User: This site poses a mixed problem. Oily side chains, several of them aromatic, lie among a crowd of acids, with an arginine close by. A binder has to cover the oil and still find partners for the charges. The target is a HicB-like antitoxin of toxin-antitoxin system domain-containing protein from Bacteria, and the sequence may be only one domain of it.
Target sequence: MAEKSFIDRTQGGVYSLDMKVHSYTVQIEPVAEGGYWSRVPALSGCFSQGETIEETIANTKEAIELYLEGLAAEKEDIPEESDGVVSVRIPVSL
The starting binder is an antibody Fv, VH then VL: VH: EVQLQQSGTVLARPGASVKMSCEASGYTFTSYIMHWLKKRPGQGLEWIGTILPAAGETSYNQRFKGKAKLTAVTSTSTAYMELSSLTNEDSAVYYCTRGKGIKIPESGLDYWGQGTTLTVSS VL: DIQMTQTTSSLSASLGDRVTISCRASQDVKKYLTWYQQKPDGTVKLLIYYADNLQSGVPSRFSGSGSGTDYSLTISNLEQEDVANYFCQQYFYNRTTFGGGTKLEIK

Modelled complex:
């Protein structure tokens, strides 16, 4: 079982097998006039828009890829999201 | 129809701060992102930063972090840029311009403000 | 940052000519490149986005081409109204950068 045992986990270094999957939480909200916008909390300034949730997801994936490619081209560290990130909605009464 | 109206020419002294405005009309302000650009004579345009008015999210050129601060007020459809600790290097024409996103194929800057001239002199 | 270079700073041509304006990126921008026209009165108009898509309302005599690091704007059948400064922009990532511009004049 030696499928990808050589992939190391880095926060922006050079990858020995150049295949690392990064996962990021995306927050999508409706725009009052219609459509949606997104942000990526772990990637400052990475946001996108779309007419539908599906389009917004696709556009956000492309925005993330472009963002990370830009960081790599500038030799900057790639921010990583904690593996244990959890998002919840908690109802409260006032 | 679509218009971005920028505030007037500013004369300032070194060390001061200035806040300039970009008032949008003819479209839904929160449906587009706003970019700010700097133009010095003999140089190409420089990207300063970007704001998403719907949420107030910002992204800055690293060269302008600490120099520029972008805000937006959705109730008046107005974007603002504040420049601090002014020096002669800040003398330029500043543009606001709108776009749909960072990477979307339709992410061209389709409407531009007329520019705000800032002159910093001792 | 990705540097955008327009080596020709000014260009003279005759009415009806076909001209090509070049823009080179210091690294691959994956066609995330736009062309703008700035008229002498200062107004700026988007011409081409994503390297080769014509913006709505722009005359079809304008076209864009290129990939990787090398991009071109072609203006066929020049008209007097085409006197302007033409500049490119890459938006490969959120640190967008611009070319220095090429001023087009009609002789």
């Amino acid at each position: 079982m030696a499928e990808k045992s050589f992939i190391d986990r880095t926060q922006g270094g050079v990858y020995s097998l150049d295949m690392k999957v990064h996962s990021y939480t995306v927050q999508i909200e409706p725009v009052a006039e219609g459509g949606y916008w997104s942000r990526v909390p772990a990637l400052s300034g990475c946001f996108s828009q779309g007419e539908t949730i599906e389009e917004t997801i696709a556009n956000t994936k492309e925005a993330i890829e472009l963002y990370l490619e830009g960081l790599a081209a500038e030799k900057e560290d790639i921010p990583e999201e904690s593996d244990g990130v959890v998002s919840v909605r908690i109802p409260v009464s006032l | 129809e679509v218009q971005l109206q920028q505030s007037g020419t500013v004369l300032a002294r070194p060390g001061a701060s200035v806040k300039m405005s970009c008032e949008a009309s003819g479209y839904t302000f929160t449906s587009y992102i706003m970019h700010w650009l700097k133009k010095r004579p003999g140089q190409g345009l420089e990207w300063i930063g970007t704001i998403l008015p719907a949420a107030g999210e910002t992204s800055y050129n690293q060269r302008f972090k600490g120099k520029a601060k972008l805000t937006a007020v959705t109730s008046t459809s107005t974007a603002y840029m504040e420049l601090s600790s002014l020096t002669n290097e800040d003398s330029a024409v500043y543009y606001c311009t709108r776009g749909k996103g960072i990477k979307i194929p339709e992410s061209g800057l389709d409407y531009w403000g007329q520019g705000t001239t800032l002159t910093v002199s001792s | 940052d990705i540097q955008m270079t327009q080596t020709t700073s000014s260009l003279s041509a005759s009415l009806g000519d076909r001209v090509t304006i070049s823009c080179r990126a210091s690294q691959d921008v994956k066609k995330y490149l736009t062309w703008y026209q700035q008229k002498p009165d200062g107004t700026v108009k988007l011409l081409i986005y994503y390297a080769d898509n014509l913006q709505s309302g722009v005359p079809s005599r304008f076209s864009g081409s290129g990939s990787g690091t090398d991009y071109s704007l072609t203006i066929s059948n020049l008209e007097q109204e085409d006197v302007a400064n033409y500049f490119c922009q890459q938006y490969f990532y959120n640190r967008t950068t611009f070319g220095g511009g090429t001023k087009l004049e009609i002789k």
I number each chain sequentially from its first residue. How does this template sit on the target?

Expert: One caution first: the poses and the verdicts on binding all come from structure prediction, and nobody has measured them. In the model, VH covers the target's W37 and F47 with I33, T50, L52 and I102, while VH E57 forms a salt bridge with the target's R39. VL lies along the helices: Y32 and F92 cover L66, K30 pairs with E69, Y93 hydrogen-bonds to E74, and R95 pairs with E76.

User: Take two neighbours in CDR-L3 of VL: F to Y at position 92 and Y to F at position 93. In effect, a hydroxyl moves one residue along. What happens?

Expert: This mutant is predicted to be tolerated, level with the template, which stays as it is. Y92 still rests on the target's L66 and E69. F93 keeps its contact with G70 but gives up the hydrogen bond and packing that Y93 has with E74. Probably the two aromatic rings preserve enough of the surface to make up for the lost polar contact.

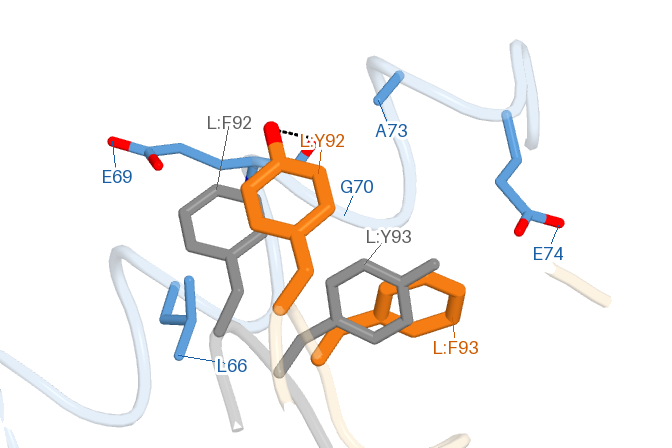
VL F92Y and Y93F near the target's L66, E69, G70, A73 and E74, with old side chains in gray, new ones in orange and target residues in blue. Each close-up shows one of several predicted models, with close polar atoms joined by dashes; the text follows the consensus of the predictions, so the two can differ.

User: Now CDR-H3 of VH, with two isoleucines becoming prolines: I to P at position 102 and I to P at position 104.

Expert: No real change is predicted, so the template stands. I102 lies against the target's F47, and P102 touches both F47 and A63. Position 104 is marginal either way, grazing S48 and N59 as isoleucine, and E62 and L66 as proline. VH E57 loses its packing on W37, while VL Q27 gains a hydrogen bond to E74. A likely reading is that proline is still nonpolar enough for this oily spot.

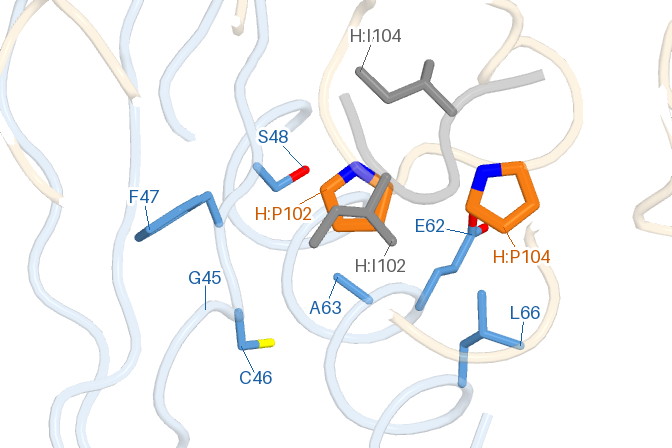
VH I102P and I104P beside the target's G45, C46, F47, S48, E62, A63 and L66.

User: What about a mutant with three replacements: VH I to A at position 33 in CDR-H1, VH A to V at position 55 in CDR-H2, and VL R to P at position 95 in CDR-L3?

Expert: It underperforms the template in silico, and is not kept. In the template, I33 covers F47, A55 touches W37, and R95 forms its salt bridge with E76. The mutant yields no dependable pose, so its new contacts can't be read. Proline has no charge to offer E76, which may contribute, but the three replacements can't be separated.

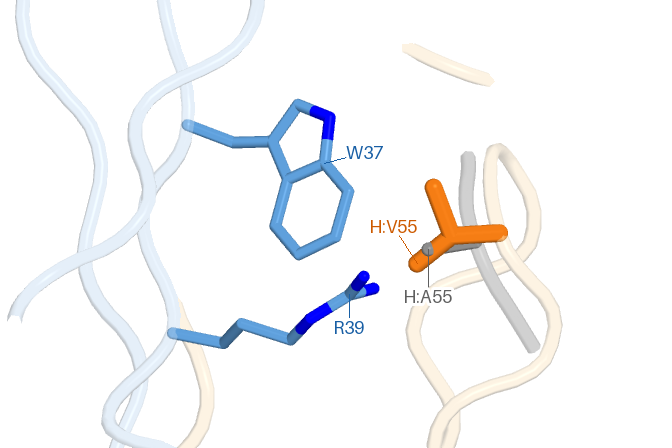
VH A55V near the target's W37 and R39, with the variant laid onto the earlier design's pose.

User: Let me pair that same I to A at VH position 33 with I to A at VH position 104, in CDR-H3.

Expert: The prediction is neutral, and the template doesn't change. A33 has no lasting contact with the target, where I33 covers F47. A104 only brushes E62, and I104 was marginal to begin with. The whole binder shifts in the model. Alanine is simply smaller, which fits the lost contact, but the contacts don't explain why the loss costs so little here.

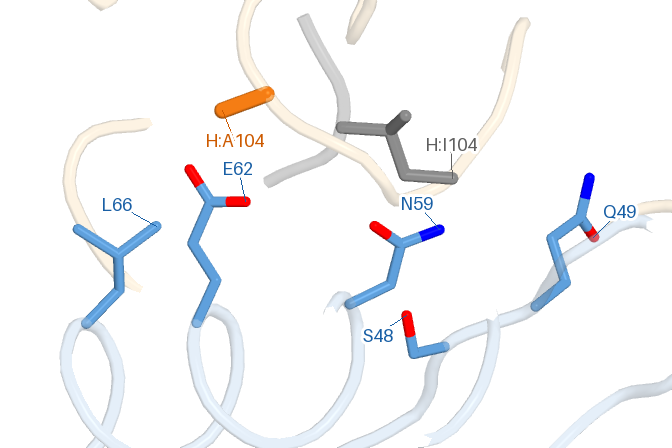
VH I104A near the target's S48, Q49, N59, E62 and L66.

User: Next, two positions in CDR-H3 of VH that hardly meet the target: K to P at position 100 and G to S at position 108.

Expert: A predicted loss, so the template remains. K100 only grazes the target's Q49 and G108 has no steady contact, so little direct binding is at stake. Even so, the model finds no trustworthy placement for the mutant. Proline restricts a backbone and glycine frees one, so the loop's shape may be what suffers, though that is an inference.

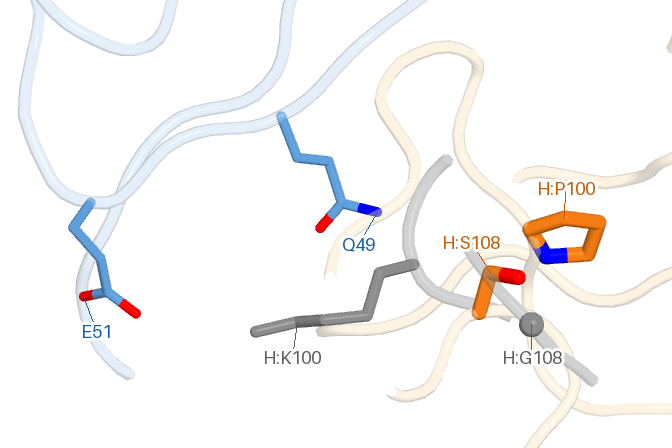
VH K100P and G108S near the target's Q49 and E51, with the variant laid onto the earlier design's pose.

User: Suppose VH position 33 goes from I to M, and VL position 93 goes from Y to T.

Expert: The mutant scores about level with the template, which is retained. M33 covers F47 just as I33 does, presumably because both are sizeable and nonpolar. T93 still touches E74 but loses the hydrogen bond to it and the contact with G70. Meanwhile VL R95 picks up a salt bridge with E74, which may offset part of that.

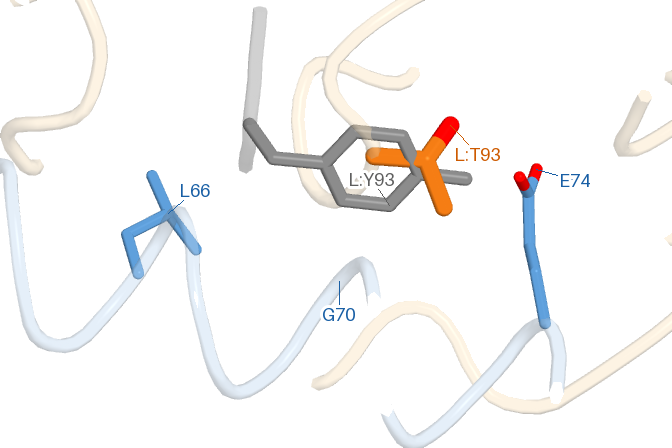
VL Y93T near the target's L66, G70 and E74.

User: Back to CDR-H3 of VH, with K to L at position 100 and I to P at position 102.

Expert: Tolerated, according to the prediction, with no gain to carry forward. L100 grazes Q49 as K100 does, and P102 stays on F47. Elsewhere, the backbone of VH S31 gains a hydrogen bond to Q49 and A54 meets W37, while E57 loses its packing on W37. The charge on K100 has no acidic partner in the template, which may be why losing it matters little.

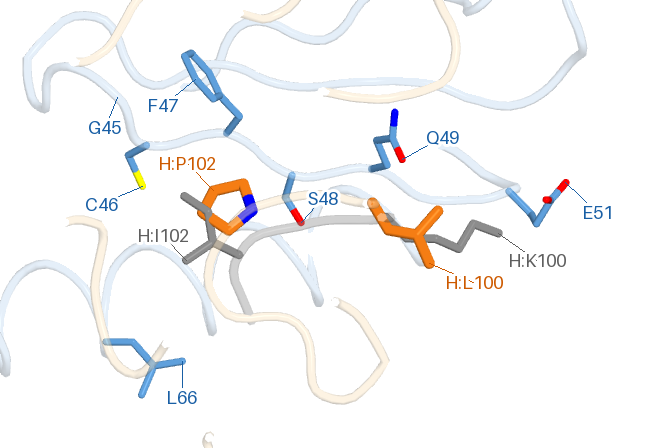
VH K100L and I102P near the target's G45, C46, F47, S48, Q49, E51 and L66.

User: Three replacements in VH this time: T to F at position 30 in CDR-H1, A to G at position 55 in CDR-H2, and K to R at position 100 in CDR-H3.

Expert: This one scores below the template and is set aside. T30 hydrogen-bonds to the target's E33 and A55 touches W37, but the mutant has no pose firm enough to show what replaces them. Phenylalanine's side chain can't hydrogen-bond to E33 as threonine's can, a possible factor. K100R keeps the positive charge, so it looks like the mildest of the three, but nothing isolates any of them.

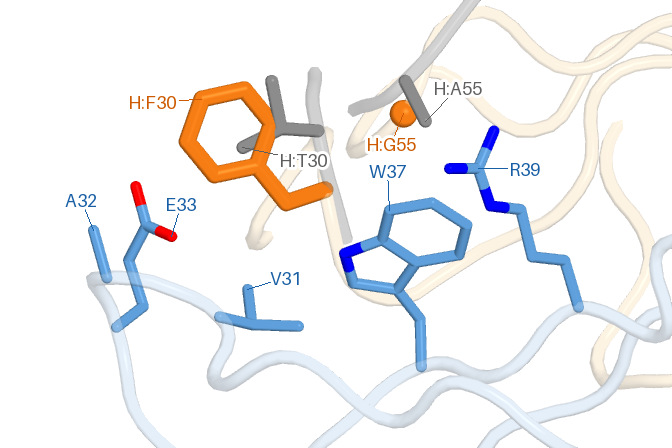
VH T30F and A55G near the target's V31, A32, E33, W37 and R39.

User: Now a set across both chains: VH K to E at position 100, VL Q to E at position 55 in CDR-L2, and VL N to T at position 94 in CDR-L3.

Expert: A large predicted gain: this mutant far outperforms the template and becomes the new one. Its own contacts hardly account for that. E100 only grazes W37 and Q49, E55 doesn't touch the target, and T94 lies on Y67 just as N94 does. The pose, however, shifts. I33 now covers W37 as well as F47, the backbone of T30 hydrogen-bonds to W37, and S59 hydrogen-bonds to S44, while A55 and E57 leave W37. The better fit probably comes from this resettling, and which replacement drives it is unknown.

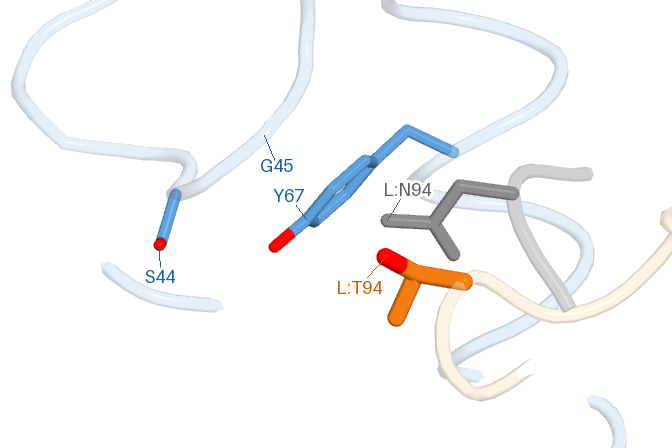
VL N94T near the target's S44, G45 and Y67.

User: On that new template, try VH I to A at position 33, VH A to V at position 54 in CDR-H2, and VL T back to N at position 94.

Expert: Predicted to be strongly damaging, so the template holds. A33 loses both W37 and F47. V54 does pack on W37, and N94 stays on Y67, but the pose moves and the hydrogen bonds from T30 to W37, S59 to S44 and G101 to Q49 all disappear. The small alanine probably leaves W37 and F47 poorly covered. I33A was tolerated in one earlier mutant, though, so the cost seems to depend on the pose, and the other two replacements may share the blame.

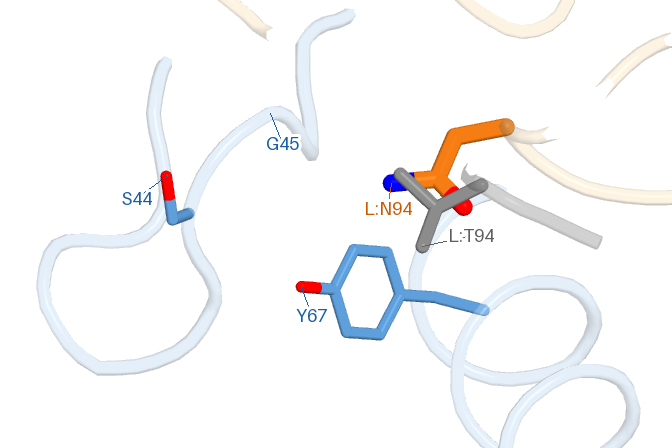
VL T94N near the target's S44, G45 and Y67.

User: What if CDR-H1 of VH grows, with T to R at position 28 and S to W at position 31?

Expert: The pair is predicted to be advantageous, a clear gain, and the template now carries both. T28 only packs on E33. R28 adds a salt bridge with E33, and its side chain hydrogen-bonds to the backbone of A32 and G34. S31 grazes V31, W37 and Q49, whereas W31 covers V31, G35, Q49 and G50, and its backbone hydrogen-bonds to Q49. A positive charge facing an acid and a broad aromatic surface both plausibly help, though the two are only tested together.

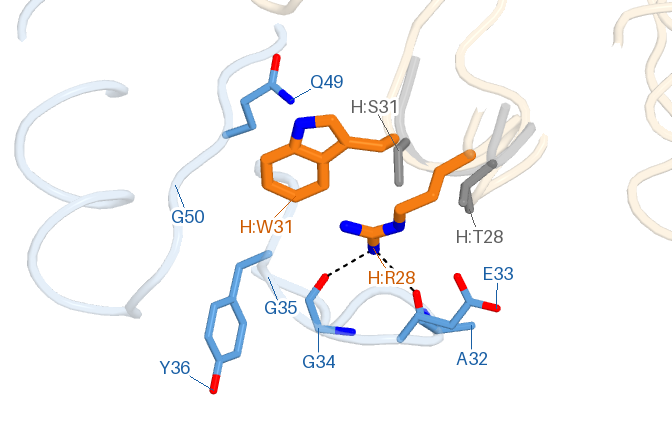
VH T28R and S31W near the target's A32, E33, G34, G35, Y36, Q49 and G50.

User: Does CDR-H2 of VH take bulk the same way, with L to W at position 52 and A to Y at position 54?

Expert: The mutant scores below the template, which stays. L52 covers W37, R39 and F47. W52 keeps W37 and reaches E29, but loses R39 and F47. Y54 does gain contacts, packing on V31 and hydrogen-bonding through its side chain to the backbone of P30. R28, however, loses its bond to the backbone of A32. The larger side chains perhaps crowd an arrangement that already fits.

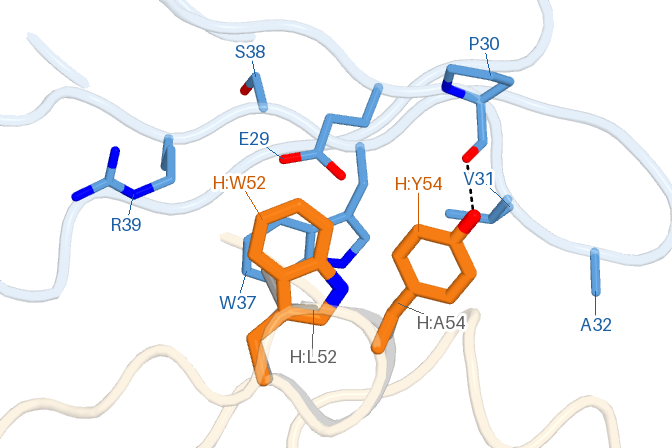
VH L52W and A54Y near the target's E29, P30, V31, A32, W37, S38 and R39.

User: Two subtler trims, then: VH I to V at position 33 and VL F to L at position 92.

Expert: In silico, this mutant falls far short of the template and is dropped. V33 merely grazes F47 and no longer covers W37. L92 keeps E69 but loses L66, G70 and A73. The pose shifts too, and hydrogen bonds from R28 to A32, S59 to S44 and VL Q27 to E74 go. Valine is shorter than isoleucine and leucine has no aromatic ring, so both probably cover less oil. Their separate costs are unknown.

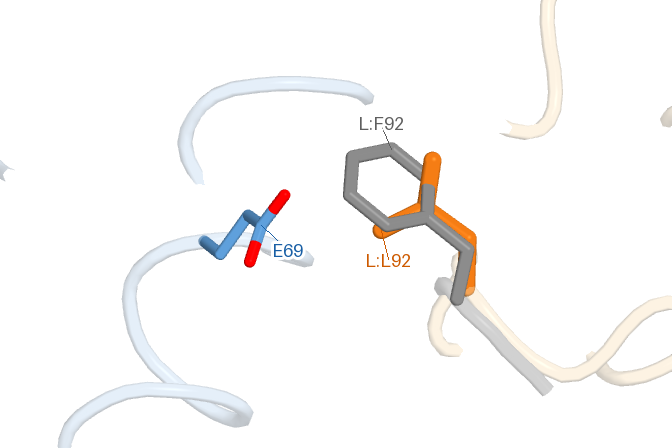
VL F92L near the target's E69, with the old binder laid onto the new pose.

User: Consider a swap of character in VH: S to L at position 59 in CDR-H2, and I to E at position 102 in CDR-H3.

Expert: A heavy loss is predicted, and the template is unchanged. S59 hydrogen-bonds to S44. I102 packs on C46 and A63, and its backbone hydrogen-bonds to F47 and S48. The mutant has no reliable pose, so what remains of this is unclear. A charged glutamate suits a nonpolar spot poorly, a reasonable suspicion, while leucine can't replace serine's polar contact.

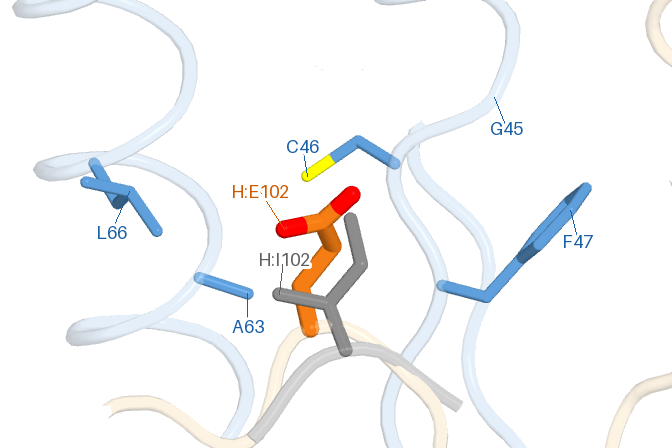
VH I102E near the target's G45, C46, F47, A63 and L66.

User: And I to P at VH position 102 again, now alongside T to N at VL position 94?

Expert: This combination is predicted to be severely damaging, so neither replacement is adopted. P102 packs only on Q49, losing C46, A63 and the backbone bonds to F47 and S48. N94 keeps Y67. The pose shifts, and W31 trades V31 for E51. Proline was tolerated at 102 on the starting template, where I102 made no such backbone bonds. Lacking a backbone N–H, it may suit the present pose less well, though T94N could also contribute.

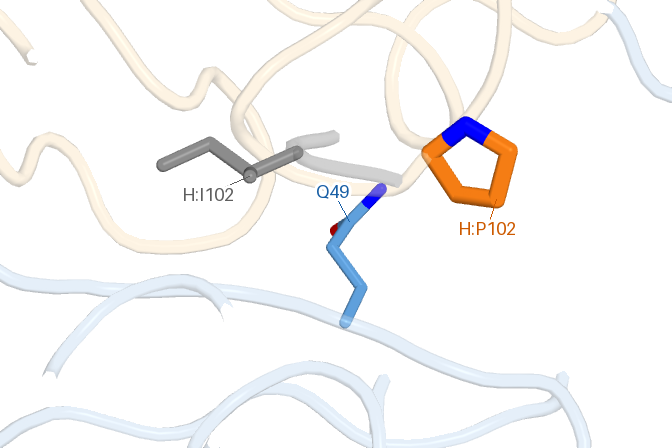
VH I102P near the target's Q49, with the old binder laid onto the new pose.

User: Next, VH E to V at position 57 in CDR-H2, with VL Y to F at position 32 in CDR-L1.

Expert: The mutant ranks far below the template in the predictions, and the template stays. E57 packs on R39 and F47 and forms a salt bridge with R39, while Y32 packs on L66. No convincing pose emerges for the mutant. Valine has no charge to pair with R39, the likelier weak point, since phenylalanine keeps the ring at 32. That remains an inference.

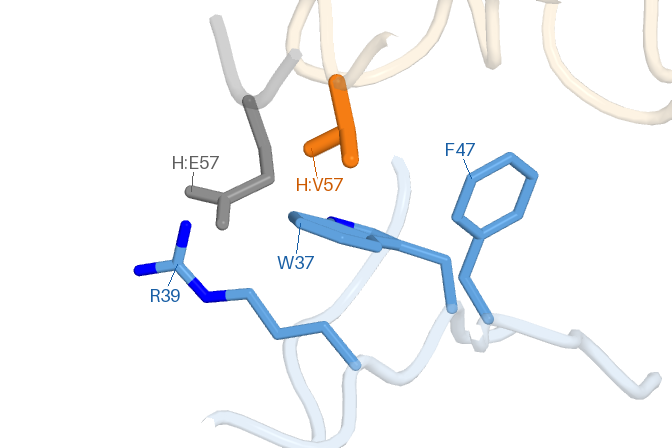
VH E57V near the target's W37, R39 and F47.

User: Three in VH: W back to T at position 31, E to W at position 57, and I to L at position 102.

Expert: Another large predicted loss, leaving the template as it was. L102 keeps every contact of I102, so the contacts give no reason to blame it. T31 only grazes V31, W37 and Q49, losing W31's broad cover and backbone bond. W57 touches E29, W37, S38, R39 and F47, yet can't form the salt bridge with R39. R28 also loses its bonds to the backbone of A32 and G34. The lost charge pair and aromatic cover probably both matter, but they aren't separated.

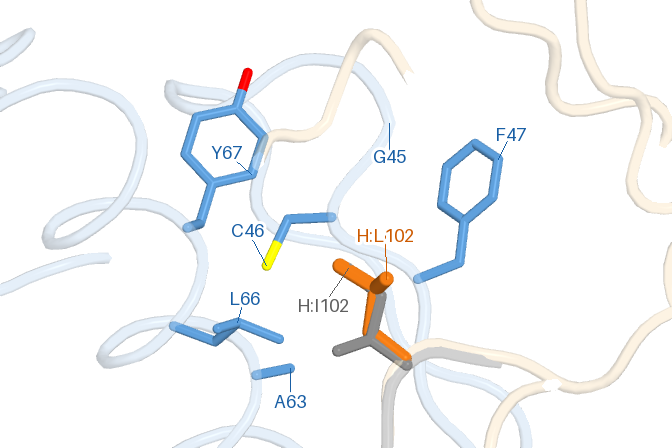
VH I102L near the target's G45, C46, F47, A63, L66 and Y67.

User: Which design comes out on top overall?

Expert: The template that gains R28 and W31 in VH, on top of E100 in VH and E55 and T94 in VL. It is predicted to be far better than the starting design, with a confident modelled interface.
Best design, VH then VL: VH: EVQLQQSGTVLARPGASVKMSCEASGYRFTWYIMHWLKKRPGQGLEWIGTILPAAGETSYNQRFKGKAKLTAVTSTSTAYMELSSLTNEDSAVYYCTRGEGIKIPESGLDYWGQGTTLTVSS VL: DIQMTQTTSSLSASLGDRVTISCRASQDVKKYLTWYQQKPDGTVKLLIYYADNLESGVPSRFSGSGSGTDYSLTISNLEQEDVANYFCQQYFYTRTTFGGGTKLEIK

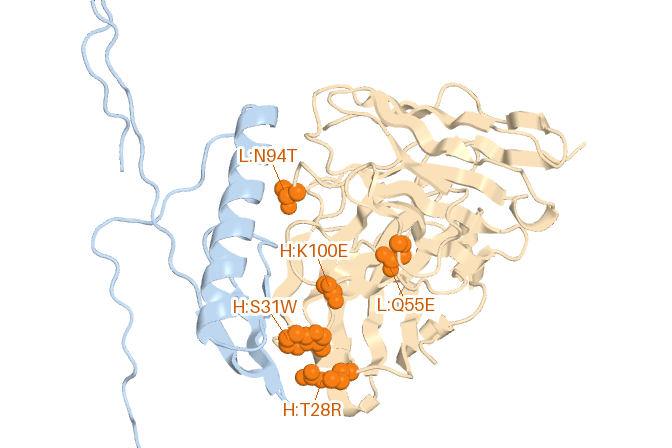
The whole final complex, with the target in pale blue, the binder in pale orange and the side chains that differ from the start as orange spheres.

User: So what does this target want from a binder?

Expert: The predictions favor oil on oil at the centre, with charges paired around it. At VH 33, a sizeable nonpolar side chain suits W37 and F47: isoleucine serves best in the final pose, methionine is tolerated on the starting one, and alanine and valine both appear in heavy losses. VH L52 already fits, and tryptophan there comes with a loss. At VH 102, keep a nonpolar residue whose backbone can reach F47 and S48. Avoid glutamate, and treat proline as dependent on the pose.

Around that core, the predictions favor a positive charge at VH 28 for E33, a broad aromatic at VH 31 for the strand surface around V31 and Q49, and a negative charge at VH 57 for R39. Small, polar S59 suits S44. At VH 55, both valine and glycine appear only in losing mutants, so alanine is the cautious choice.

On VL, keep an aromatic at 92 over L66 and the neighbouring helix. Position 93 is more forgiving, at least on the starting template. K30 faces E69 and is worth keeping, though it is never varied here. T94 belongs to the best design and its reversal to asparagine accompanies two large losses, but always with other changes. Proline at VH 100 is best avoided, while glutamate there arrives with the largest gain, for reasons the contacts leave open.